The target was a TIGR03667 family PPOX class F420-dependent oxidoreductase from Chloroflexota.

Target sequence: MPLLHVYDDRCLQCRWRRDSSEGCGGDRGREDENNCMIDFNSKLGRLAKKHIKSEYFIWLTTVDSTGTPQPRPVWFVWEDDSFLMYSQAKAHKLKHIQRNPQVALHFNTEDDLGEERIIIFSGEAKIDEHCPPAEKNRAYMKKYKSGIARLGATPEQFGNEYSVAVRITPTKLRG

Starting minibinder sequence: MTLEEIQAILKEMFGKPDEERKEIARKYKPELMEFFRENLASAKPTEEGAILFMREDFLAKYFDE

Modelled complex:
Amino acid sequence: MPLLHVYDDRCLQCRWRRDSSEGCGGDRGREDENNCMIDFNSKLGRLAKKHIKSEYFIWLTTVDSTGTPQPRPVWFVWEDDSFLMYSQAKAHKLKHIQRNPQVALHFNTEDDLGEERIIIFSGEAKIDEHCPPAEKNRAYMKKYKSGIARLGATPEQFGNEYSVAVRITPTKLRG
Amino acid sequence: MTLEEIQAILKEMFGKPDEERKEIARKYKPELMEFFRENLASAKPTEEGAILFMREDFLAKYFDE
């Protein structure tokens, strides 16, 4: 896991409060644990990582100024143990995040193969002022360059329009 | 309004100052909203579906004024 790369999923000492779910708990004795928030090596965690790698978009829910949840689909890549997306500077979702950084993310349920997949994250959103522009982010361009062209934009035009990098650190996974 | 017409509108807007984009969005608001409602209701988690969501999200800020 990017943010939790030192996290060891084979270690039972990563137990949290309960070991009844297939998650990994904390372990004070291993010392390679860095803020173990989500066990991406559990059954649900591995499924979530599969969808992070394969899904074209994710649903981001932000909370507006009245406390109302507002979902919408967003383009994303997974980098540094976090979701990275690019937003327009005047987008409502950016105003929501600046007021309340608590967000939810979820994938669509799989259905064409007859399997249900419920994958929901809680997370904390921050503006990341150190990210390169979208057109200079290799992973983002590999994933979305064709989609950017279908929006009618060049990579540079898209990057100028979607100029604000938002990084979402997942804090909880359920499904 | 056709998918090609929507694409042409969005392409033109990507180079313009915000006030000109607002004017274009307002001019076509009924047609754009109906197109997105119709197509988003049937969208699937594919590249085309996600592009339709992105197009609607791009325009939404001009319709909440």
């Amino acid at each position: 896991m990017p943010l939790l790369h030192v996290y060891d999923d084979r270690c039972l000492q990563c137990r949290w409060r309960r070991d009844s779910s297939e998650g990994c708990g904390g372990d004070r004795g291993r010392e390679d644990e860095n803020n173990c928030m989500i066990d991406f090596n559990s059954k649900l965690g591995r499924l979530a990582k599969k969808h992070i790698k394969s899904e074209y978009f994710i649903w981001l829910t932000t909370v507006d100024s009245t406390g109302t949840p507002q979902p919408r689909p967003v383009w994303f890549v997974w980098e540094d143990d976090s979701f990275l997306m690019y937003s327009q500077a005047k987008a409502h979702k950016l105003k929501h995040i600046q007021r309340n950084p608590q967000v939810a993310l979820h994938f669509n349920t799989e259905d064409d193969l007859g399997e249900e997949r419920i994958i929901i994250f809680s997370g904390e959103a921050k503006i990341d002022e150190h990210c390169p522009p979208a057109e200079k982010n290799r992973a983002y361009m590999k994933k979305y360059k064709s989609g950017i062209a279908r929006l009618g934009a060049t990579p540079e035009q898209f990057g100028n329009e979607y100029s604000v990098a938002v990084r979402i650190t997942p804090t909880k996974l359920r499904g | 309004m056709t998918l090609e017409e929507i694409q042409a509108i969005l392409k033109e807007m990507f180079g313009k100052p915000d006030e000109e984009r607002k004017e274009i969005a307002r001019k076509y608001k009924p047609e754009l909203m109906e197109f997105f409602r119709e197509n988003l209701a049937s969208a699937k988690p594919t590249e085309e579906g996600a592009i339709l969501f992105m197009r609607e999200d791009f325009l939404a800020k001009y319709f909440d004024e």

All structures and outcomes described here were predicted by a model rather than measured, and real binding may differ.

## Trial 1: Phe14Arg and Ile51Glu

With Phe14Arg and Ile51Glu, the binder ranked worse than the starting design, which remained the current lead. Both substitutions replaced hydrophobic side chains with charged ones, in a loop and in helix 3 respectively. Neither design could be placed reliably on the target, so contacts could not explain the difference.

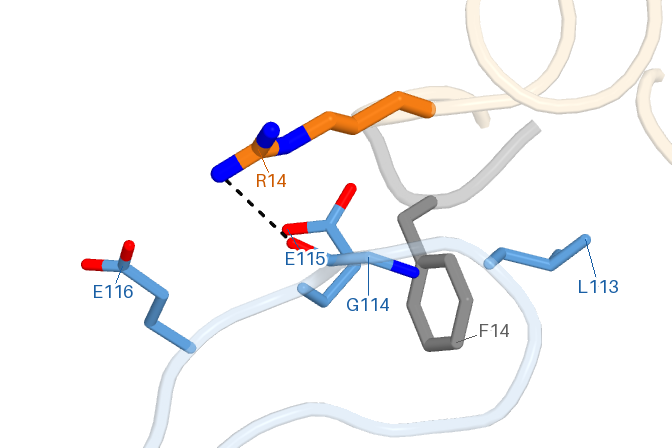
Phe14Arg (old side chain gray, new orange) with target Leu113, Gly114, Glu115 and Glu116 (blue), the old binder overlaid on the new pose. Here and below, any dashes link polar atoms that lie close in one sampled model; the text counts only contacts that most of the models share.

## Trial 2: Lys11Asp and Phe14Lys

Combining Lys11Asp in helix 1 with Phe14Lys was expected to reduce affinity, and the pair was dropped. One substitution reversed a charge, and the other exchanged an aromatic ring for a flexible cation. The binding geometry remained too uncertain to interpret.

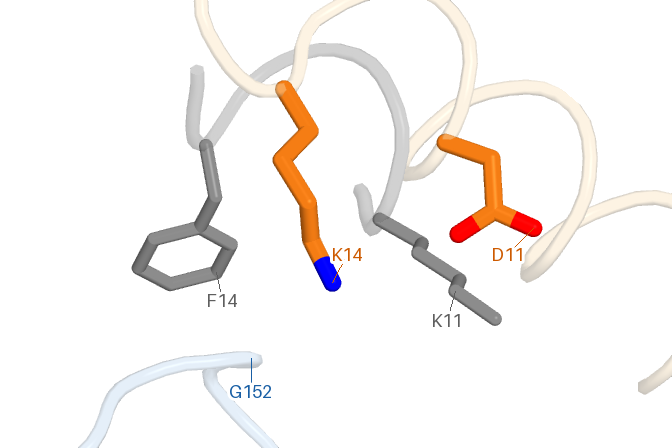
Lys11Asp and Phe14Lys with target Gly152, the old binder overlaid on the new pose.

## Trial 3: Glu47Tyr, Phe53Trp and Asp57Trp

The helix 3 variant carrying Glu47Tyr, Phe53Trp and Asp57Trp was predicted to bind worse than the starting design and was not kept. Large aromatic side chains can bury considerable surface, but adding them here produced no well-defined complex.

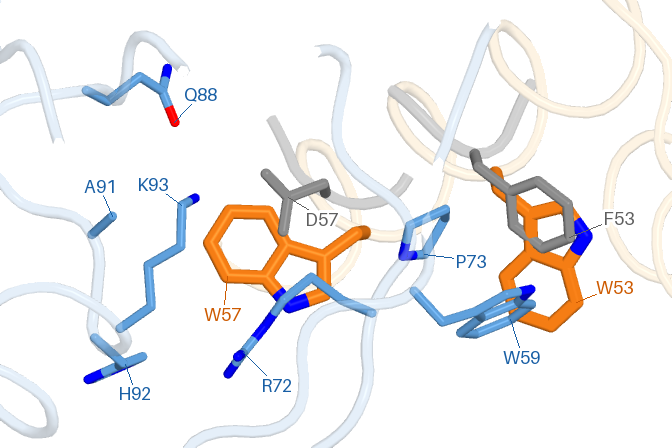
Phe53Trp and Asp57Trp with target residues including Trp59, Arg72, Pro73, Gln88 and Lys93.

## Trial 4: Ala50Val and Asp64Glu

Computed binding went down with Ala50Val and Asp64Glu, leaving the starting design as the current lead. The substitutions added a branched side chain to helix 3 and lengthened an acidic one near the C-terminus. No trustworthy interface emerged to account for the result.

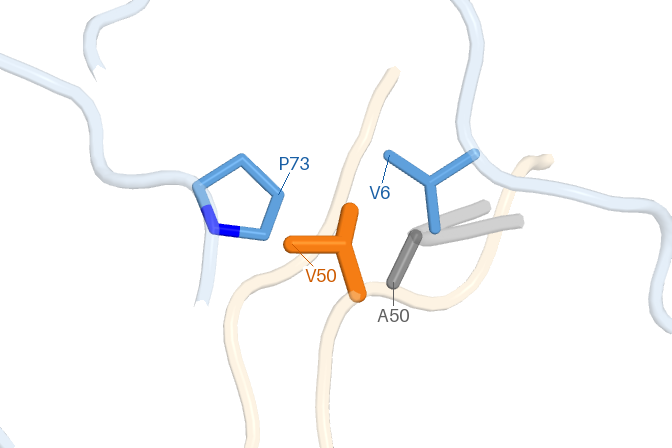
Ala50Val with target Val6 and Pro73, the old binder overlaid on the new pose.

## Trial 5: Phe14Trp

Phe14Trp alone was expected to enhance affinity, and this variant became the current lead. The binder now adopted a well-defined position. Its loop residue Trp14 hydrogen-bonded to the backbone of target Leu151 and lay against target Leu151, Gly152, Ala153, Gln157, Phe158, Glu161 and Tyr162. An indole offers both a broader face than a phenyl ring and an NH donor, a combination that probably anchored the complex.

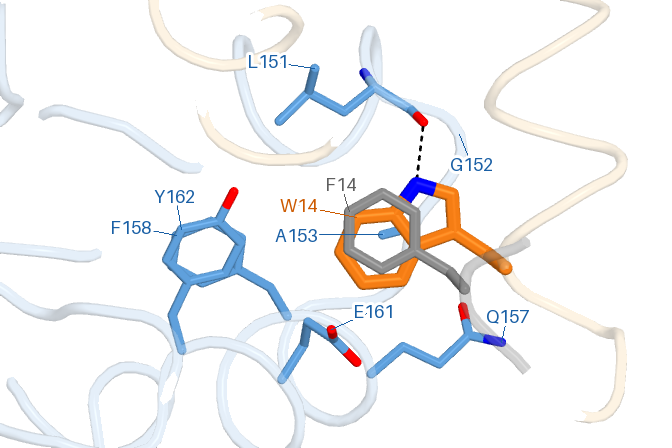
Phe14Trp with target Leu151, Gly152, Ala153, Gln157, Phe158, Glu161 and Tyr162.

## Trial 6: Glu47Gly, Glu48Arg and Phe53Trp

Glu47Gly, Glu48Arg and Phe53Trp together left computed binding essentially unchanged and were not adopted. Binder position 47 made only marginal contact before and after. Arg48 lost the glutamate's salt bridge to target Arg150, and binder Ala50 lost contact with target Trp75. Meanwhile, Trp53 reached target Val74, Trp75, Leu151, Phe158 and Tyr162, whereas Phe53 had lacked a consistent partner. These gains and losses may have cancelled.

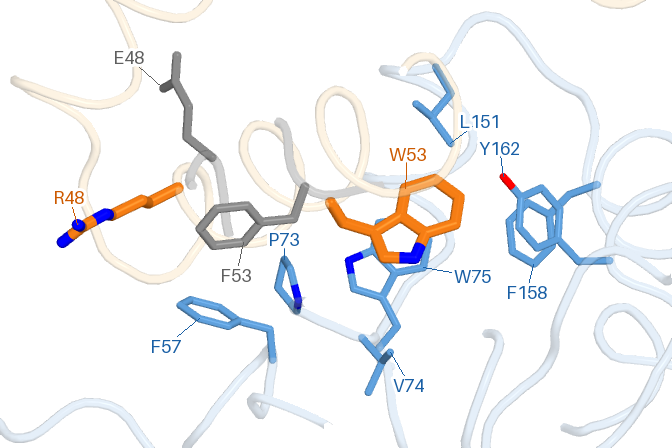
Phe53Trp and Glu48Arg with target residues including Phe57, Trp75, Leu151, Phe158 and Tyr162.

## Trial 7: Lys11Ile, Arg21Tyr and Phe58Leu

The variant with Lys11Ile, Arg21Tyr and Phe58Leu ranked far worse and was discarded. In the current lead, binder Lys11 rested on target Gly152, Arg21 formed a salt bridge with target Glu161, and Phe58 contacted target Glu161 and Tyr162, its backbone hydrogen-bonding to the latter. The variant could not be positioned reliably. Disturbing these interactions together may have been responsible, but no single substitution was isolated.

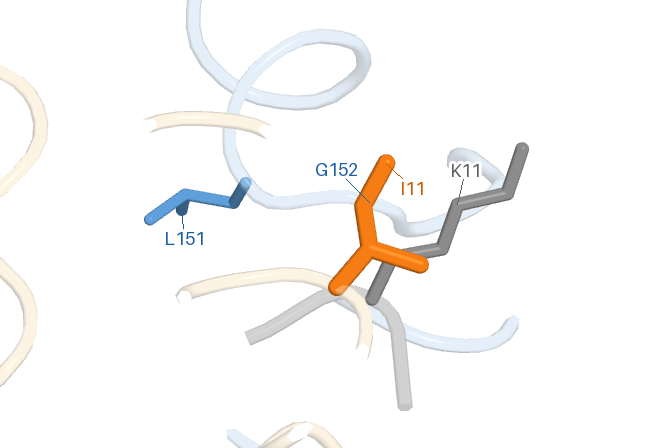
Lys11Ile with target Leu151 and Gly152.

## Trial 8: Met54Phe and Asp64Glu

Met54Phe with Asp64Glu was expected to give a much weaker binder, so the current lead stood. Binder Met54 had lain against target Leu151, while Asp64 had no persistent contact, and the variant's placement became uncertain. A rigid ring fitting poorly in place of flexible methionine was a plausible cause, although Asp64Glu could not be excluded.

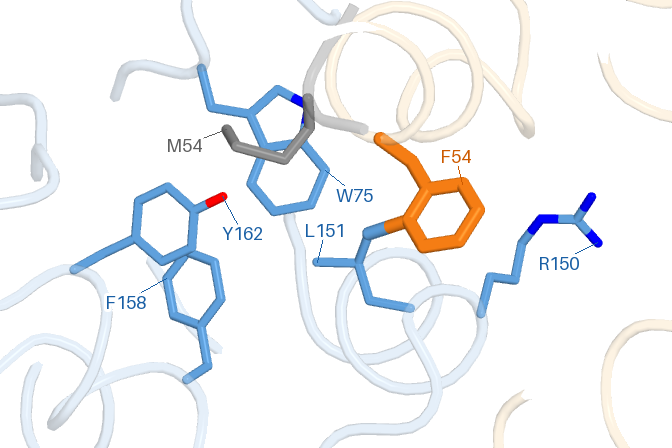
Met54Phe with target Trp75, Arg150, Leu151, Phe158 and Tyr162.

## Trial 9: Met54Val

Computed binding fell sharply with Met54Val alone, which was rejected. Replacing the side chain that met target Leu151 again left the complex poorly defined. Valine is short, branched and less favorable in helices. Taken with the phenylalanine variant, this suggested that methionine's reach and flexibility mattered beyond simple hydrophobicity.

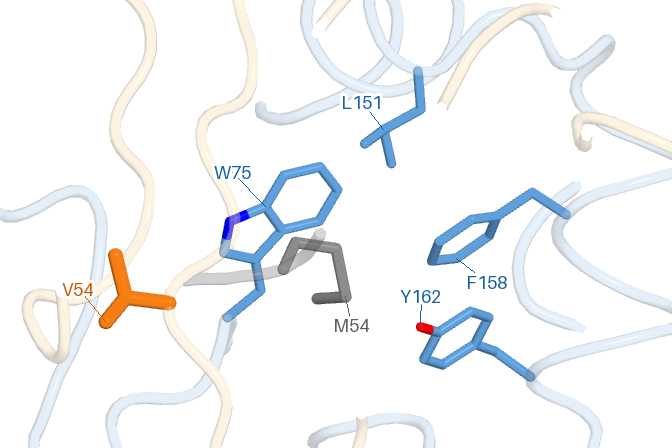
Met54Val with target Trp75, Leu151, Phe158 and Tyr162, the variant overlaid on the earlier design's pose.

## Trial 10: Thr46Ser and Glu48Lys

With Thr46Ser and Glu48Lys in helix 3, the design was predicted to bind far better and became the current lead. Ser46 settled against target Tyr56, which threonine had only grazed. Lys48 gave up the salt bridge to target Arg150 and instead lay on target Phe57, whose ring could suit lysine's long aliphatic stem.

The binder also shifted, bringing its Leu3, Gln7 and Met54 against target Arg150 while its Ala50 lost close packing with target Trp75. The improvement may have come from this wider rearrangement and could not be assigned to either substitution alone.

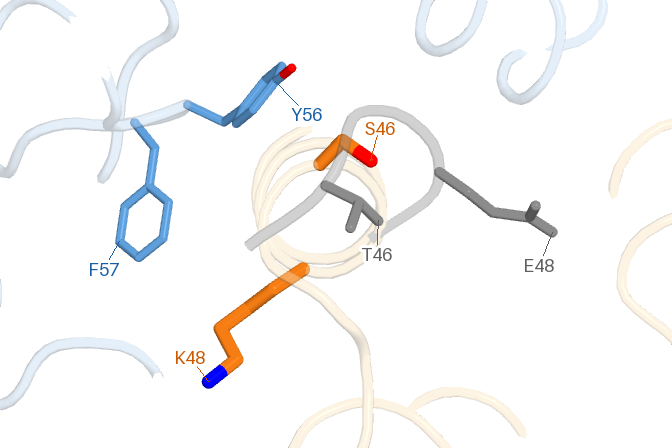
Thr46Ser and Glu48Lys with target Tyr56 and Phe57, the old binder overlaid on the new pose.

## Trial 11: Ala50Gly, Leu52Glu and Phe58Asp

Ala50Gly, Leu52Glu and Phe58Asp were together expected to reduce affinity greatly and were not retained. Binder Leu52 had been seated on target Phe57 and Pro73, whereas Ala50 and Phe58 made only light contacts. The variant had no dependable binding geometry. A carboxylate facing that nonpolar patch was a likely liability, and glycine may also have destabilized helix 3.

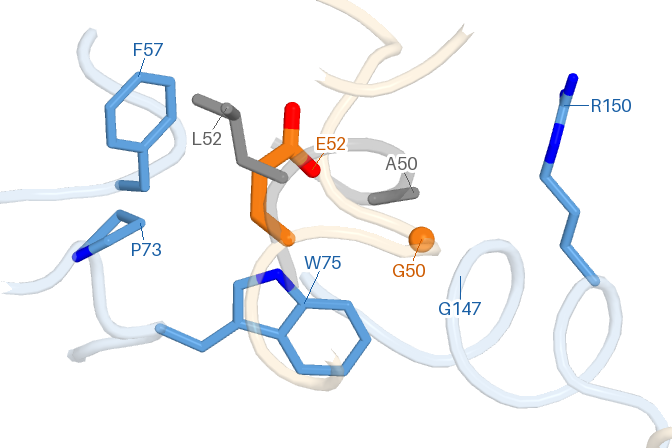
Leu52Glu and Ala50Gly with target Phe57, Pro73, Trp75, Gly147 and Arg150.

## Trial 12: Leu32Phe and Ile51Val

The pairing of Leu32Phe in helix 2 with Ile51Val in helix 3 ranked far worse and was set aside. Neither position engaged the target before or after, suggesting an indirect effect through the binder's own packing. Binder Gln7 lost its hydrogen bond to the backbone of target Ala149, and binder Trp14 and Lys48 lost contact with target Tyr162 and Phe57, respectively. New salt bridges, from binder Glu56 to target Arg72 and binder Lys61 to target Glu161, evidently did not compensate.

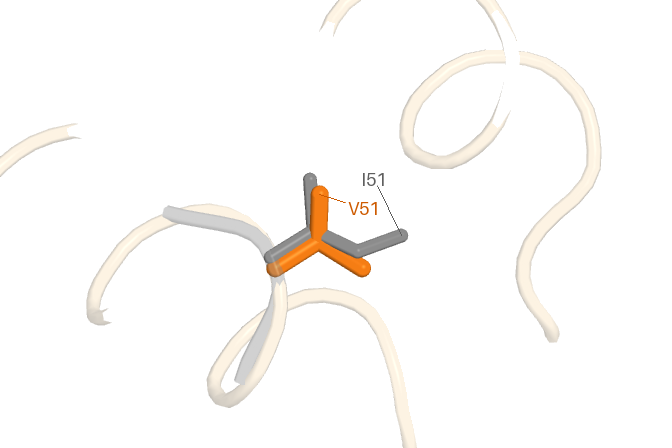
Ile51Val, with no target residue near enough to be drawn.

## Trial 13: Gly15Glu, Phe53Tyr and Met54Ala

A design bearing Gly15Glu, Phe53Tyr and Met54Ala was expected to be a far weaker binder, and the current lead was kept. Binder Glu15, in a loop, gained a hydrogen bond to target Gln157. Tyr53 preserved the phenylalanine's contacts with target Trp75, Leu151, Phe158 and Tyr162 and added Val74. Ala54 only brushed target Leu151, whereas methionine had covered both it and Arg150. That lost packing might have contributed, but its effect was not separable.

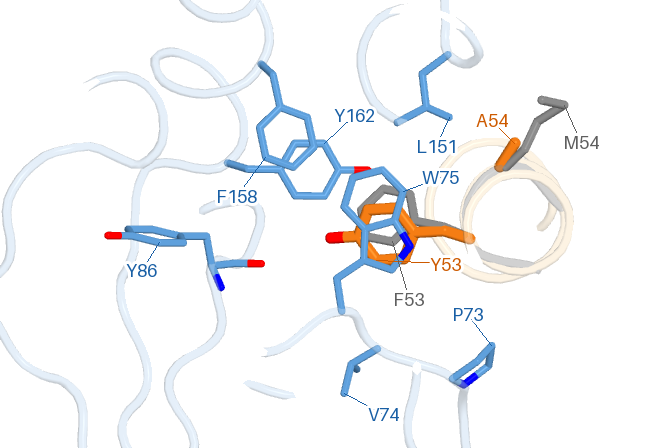
Phe53Tyr and Met54Ala with target residues including Val74, Trp75, Leu151, Phe158 and Tyr162.

## Trial 14: Gly15Glu and Phe53Tyr

Gly15Glu and Phe53Tyr, with Met54 intact, also ranked far worse and were dropped. Met54Ala was therefore not required for a large decline. Tyr53 again added target Val74, Glu15 only skimmed target Gln157, and binder Leu3 and Glu47 lost their packing against target Arg150. Binder Trp14 gained contact with target Gly152, and binder Lys61 paired with target Glu161. Burying a hydroxyl among hydrophobic residues may have been costly, as may removing a flexible glycine beside Trp14.

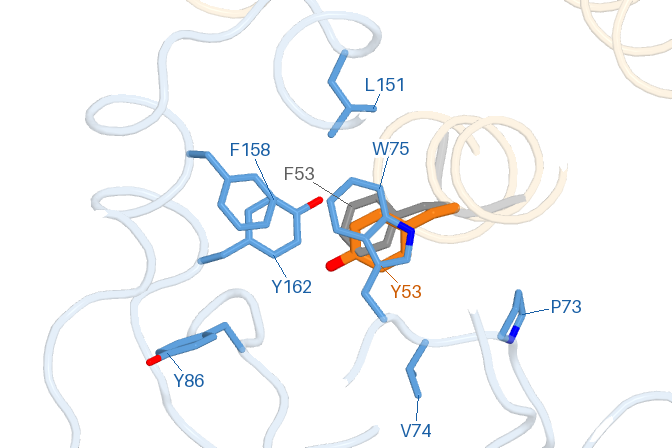
Phe53Tyr with target Pro73, Val74, Trp75, Tyr86, Leu151, Phe158 and Tyr162.

## Trial 15: Ile51Val

Ile51Val by itself ranked about level with the current lead and was not carried forward. Neither side chain made lasting contact with the target. This tolerance pointed to Leu32Phe, alone or in combination with Ile51Val, as the source of the decline in trial 12.

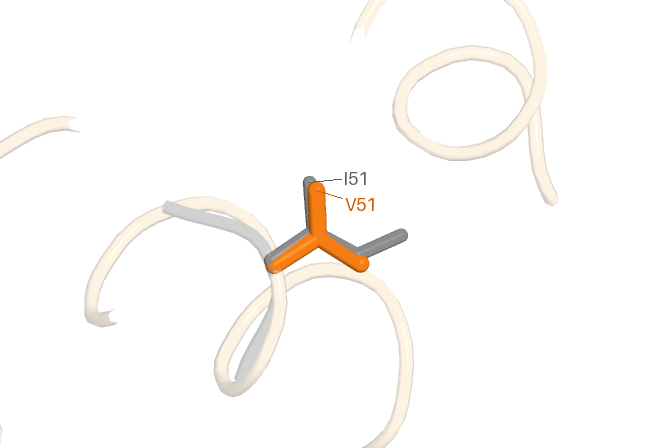
Ile51Val, with no target residue within drawing distance.

## Trial 16: Leu3Trp, Arg21Met and Gly49Ala

Computed binding went up with Leu3Trp, Arg21Met and Gly49Ala, and all three entered the current lead. Trp3, like leucine before it, lay against target Arg150. Ala49 kept the backbone hydrogen bond to target Trp75 and added contacts with target Tyr56 and Phe57, while binder Ala50 gained packing against target Arg150.

Met21 gave up the salt bridge to target Glu161, and binder Lys61 lost a hydrogen bond to target Gln88. Closer nonpolar packing may have outweighed these polar losses, although the individual contributions were unresolved.

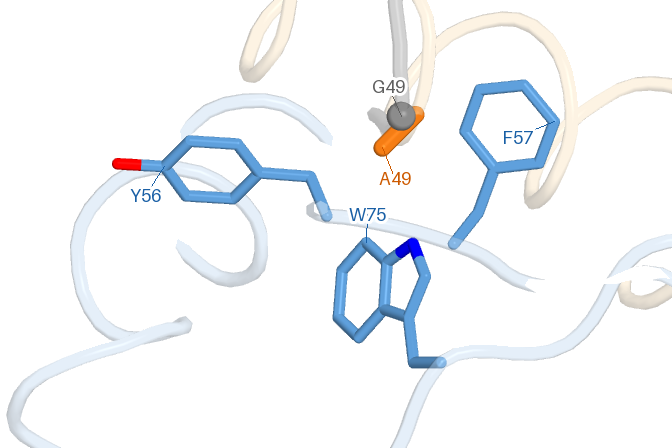
Gly49Ala with target Tyr56, Phe57 and Trp75.

## Trial 17: Pro17Gly, Lys48Glu and Ile51Val

The combination of Pro17Gly, Lys48Glu and Ile51Val was predicted to bind much worse and was rejected. Binder residue 48 left target Phe57 and recovered its salt bridge to target Arg150. The binder shifted, and its Pro45, Ser46 and Ala49 all lost contact with target Tyr56. Loop position 17 stayed out of contact.

In the new arrangement, binder Val51 met target Leu151, Ala50 met target Tyr56 and Phe57, and Asp18 paired with target Lys90. Together with trial 10, the result suggested that Glu48 promoted a less favorable orientation, though added loop flexibility from Gly17 could also have contributed.

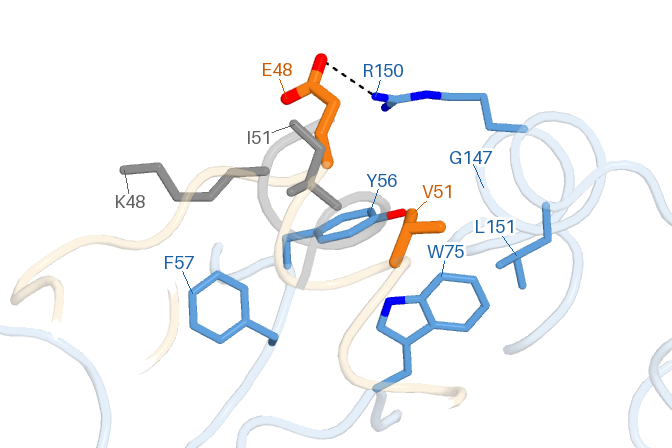
Lys48Glu and Ile51Val with target Tyr56, Phe57, Trp75, Gly147, Arg150 and Leu151.

## Trial 18: Arg26Lys, Ala49Gly and Ile51Val

Arg26Lys, Ala49Gly and Ile51Val were jointly expected to reduce affinity substantially, leaving the current lead in place. Binder positions 26 and 51 had no stable target partners in either design. Gly49 retained the backbone hydrogen bond to target Trp75 but lost contact with target Tyr56 and Phe57. Binder Pro45 and Ala50 also disengaged from target Tyr56 and Arg150, respectively. Because Ile51Val had been neutral in an earlier background and Arg26Lys was conservative, loss of the alanine methyl group was the likeliest explanation, though it was not tested alone.

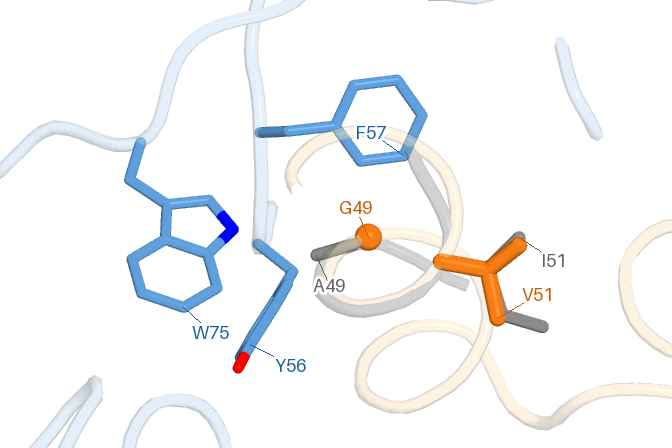
Ala49Gly and Ile51Val with target Tyr56, Phe57 and Trp75.

## Final design

The best design overall came from trial 16 and carried Leu3Trp, Phe14Trp, Arg21Met, Thr46Ser, Glu48Lys and Gly49Ala. It ranked far better than the starting design, and its interface was predicted with confidence.

Final minibinder sequence: MTWEEIQAILKEMWGKPDEEMKEIARKYKPELMEFFRENLASAKPSEKAAILFMREDFLAKYFDE

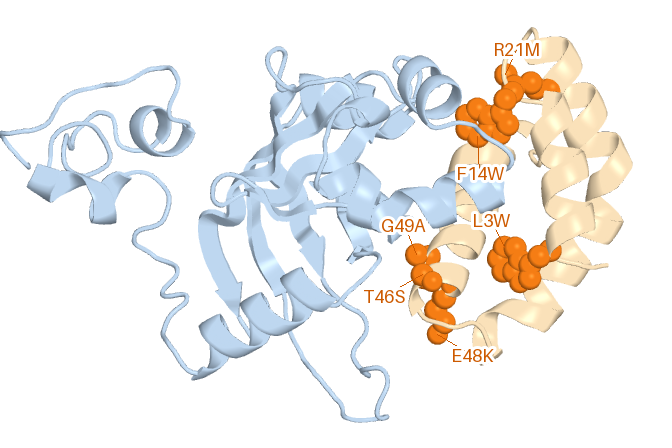
The whole final complex, with the target pale blue, the binder pale orange and side chains that differ from the start as orange spheres.

## What the predictions favored

The predictions favored a largely nonpolar interface spanning two target patches. At the first, around target Leu151, Phe158 and Tyr162, they preferred tryptophan at binder position 14, which supplied broad packing and a hydrogen bond to the target backbone. This was the only improvement traced to a single substitution. Aromatic Phe53 and long, flexible Met54 of the binder covered the same region, while its Trp3, Gln7, Glu47 and Ala50 gathered around target Arg150.

At the second patch, formed by target Tyr56, Phe57, Pro73 and Trp75, the favored binder presented a small serine at 46, lysine at 48, alanine at 49 and a hydrophobic leucine at 52. Salt bridges from binder Glu47 to target Arg150 and from binder Asp57 to target Lys93 accompanied this packing, though their value was not isolated.

The clearest substitution to avoid was valine at binder position 54. Evidence from combined substitutions also argued against phenylalanine at 32 or 54, glutamate at 48 or 52, glycine at 49, and Glu15 paired with Tyr53. Several variants gained salt bridges yet ranked far worse, so the predictions favored preserving the close fit at both patches over adding charge pairs.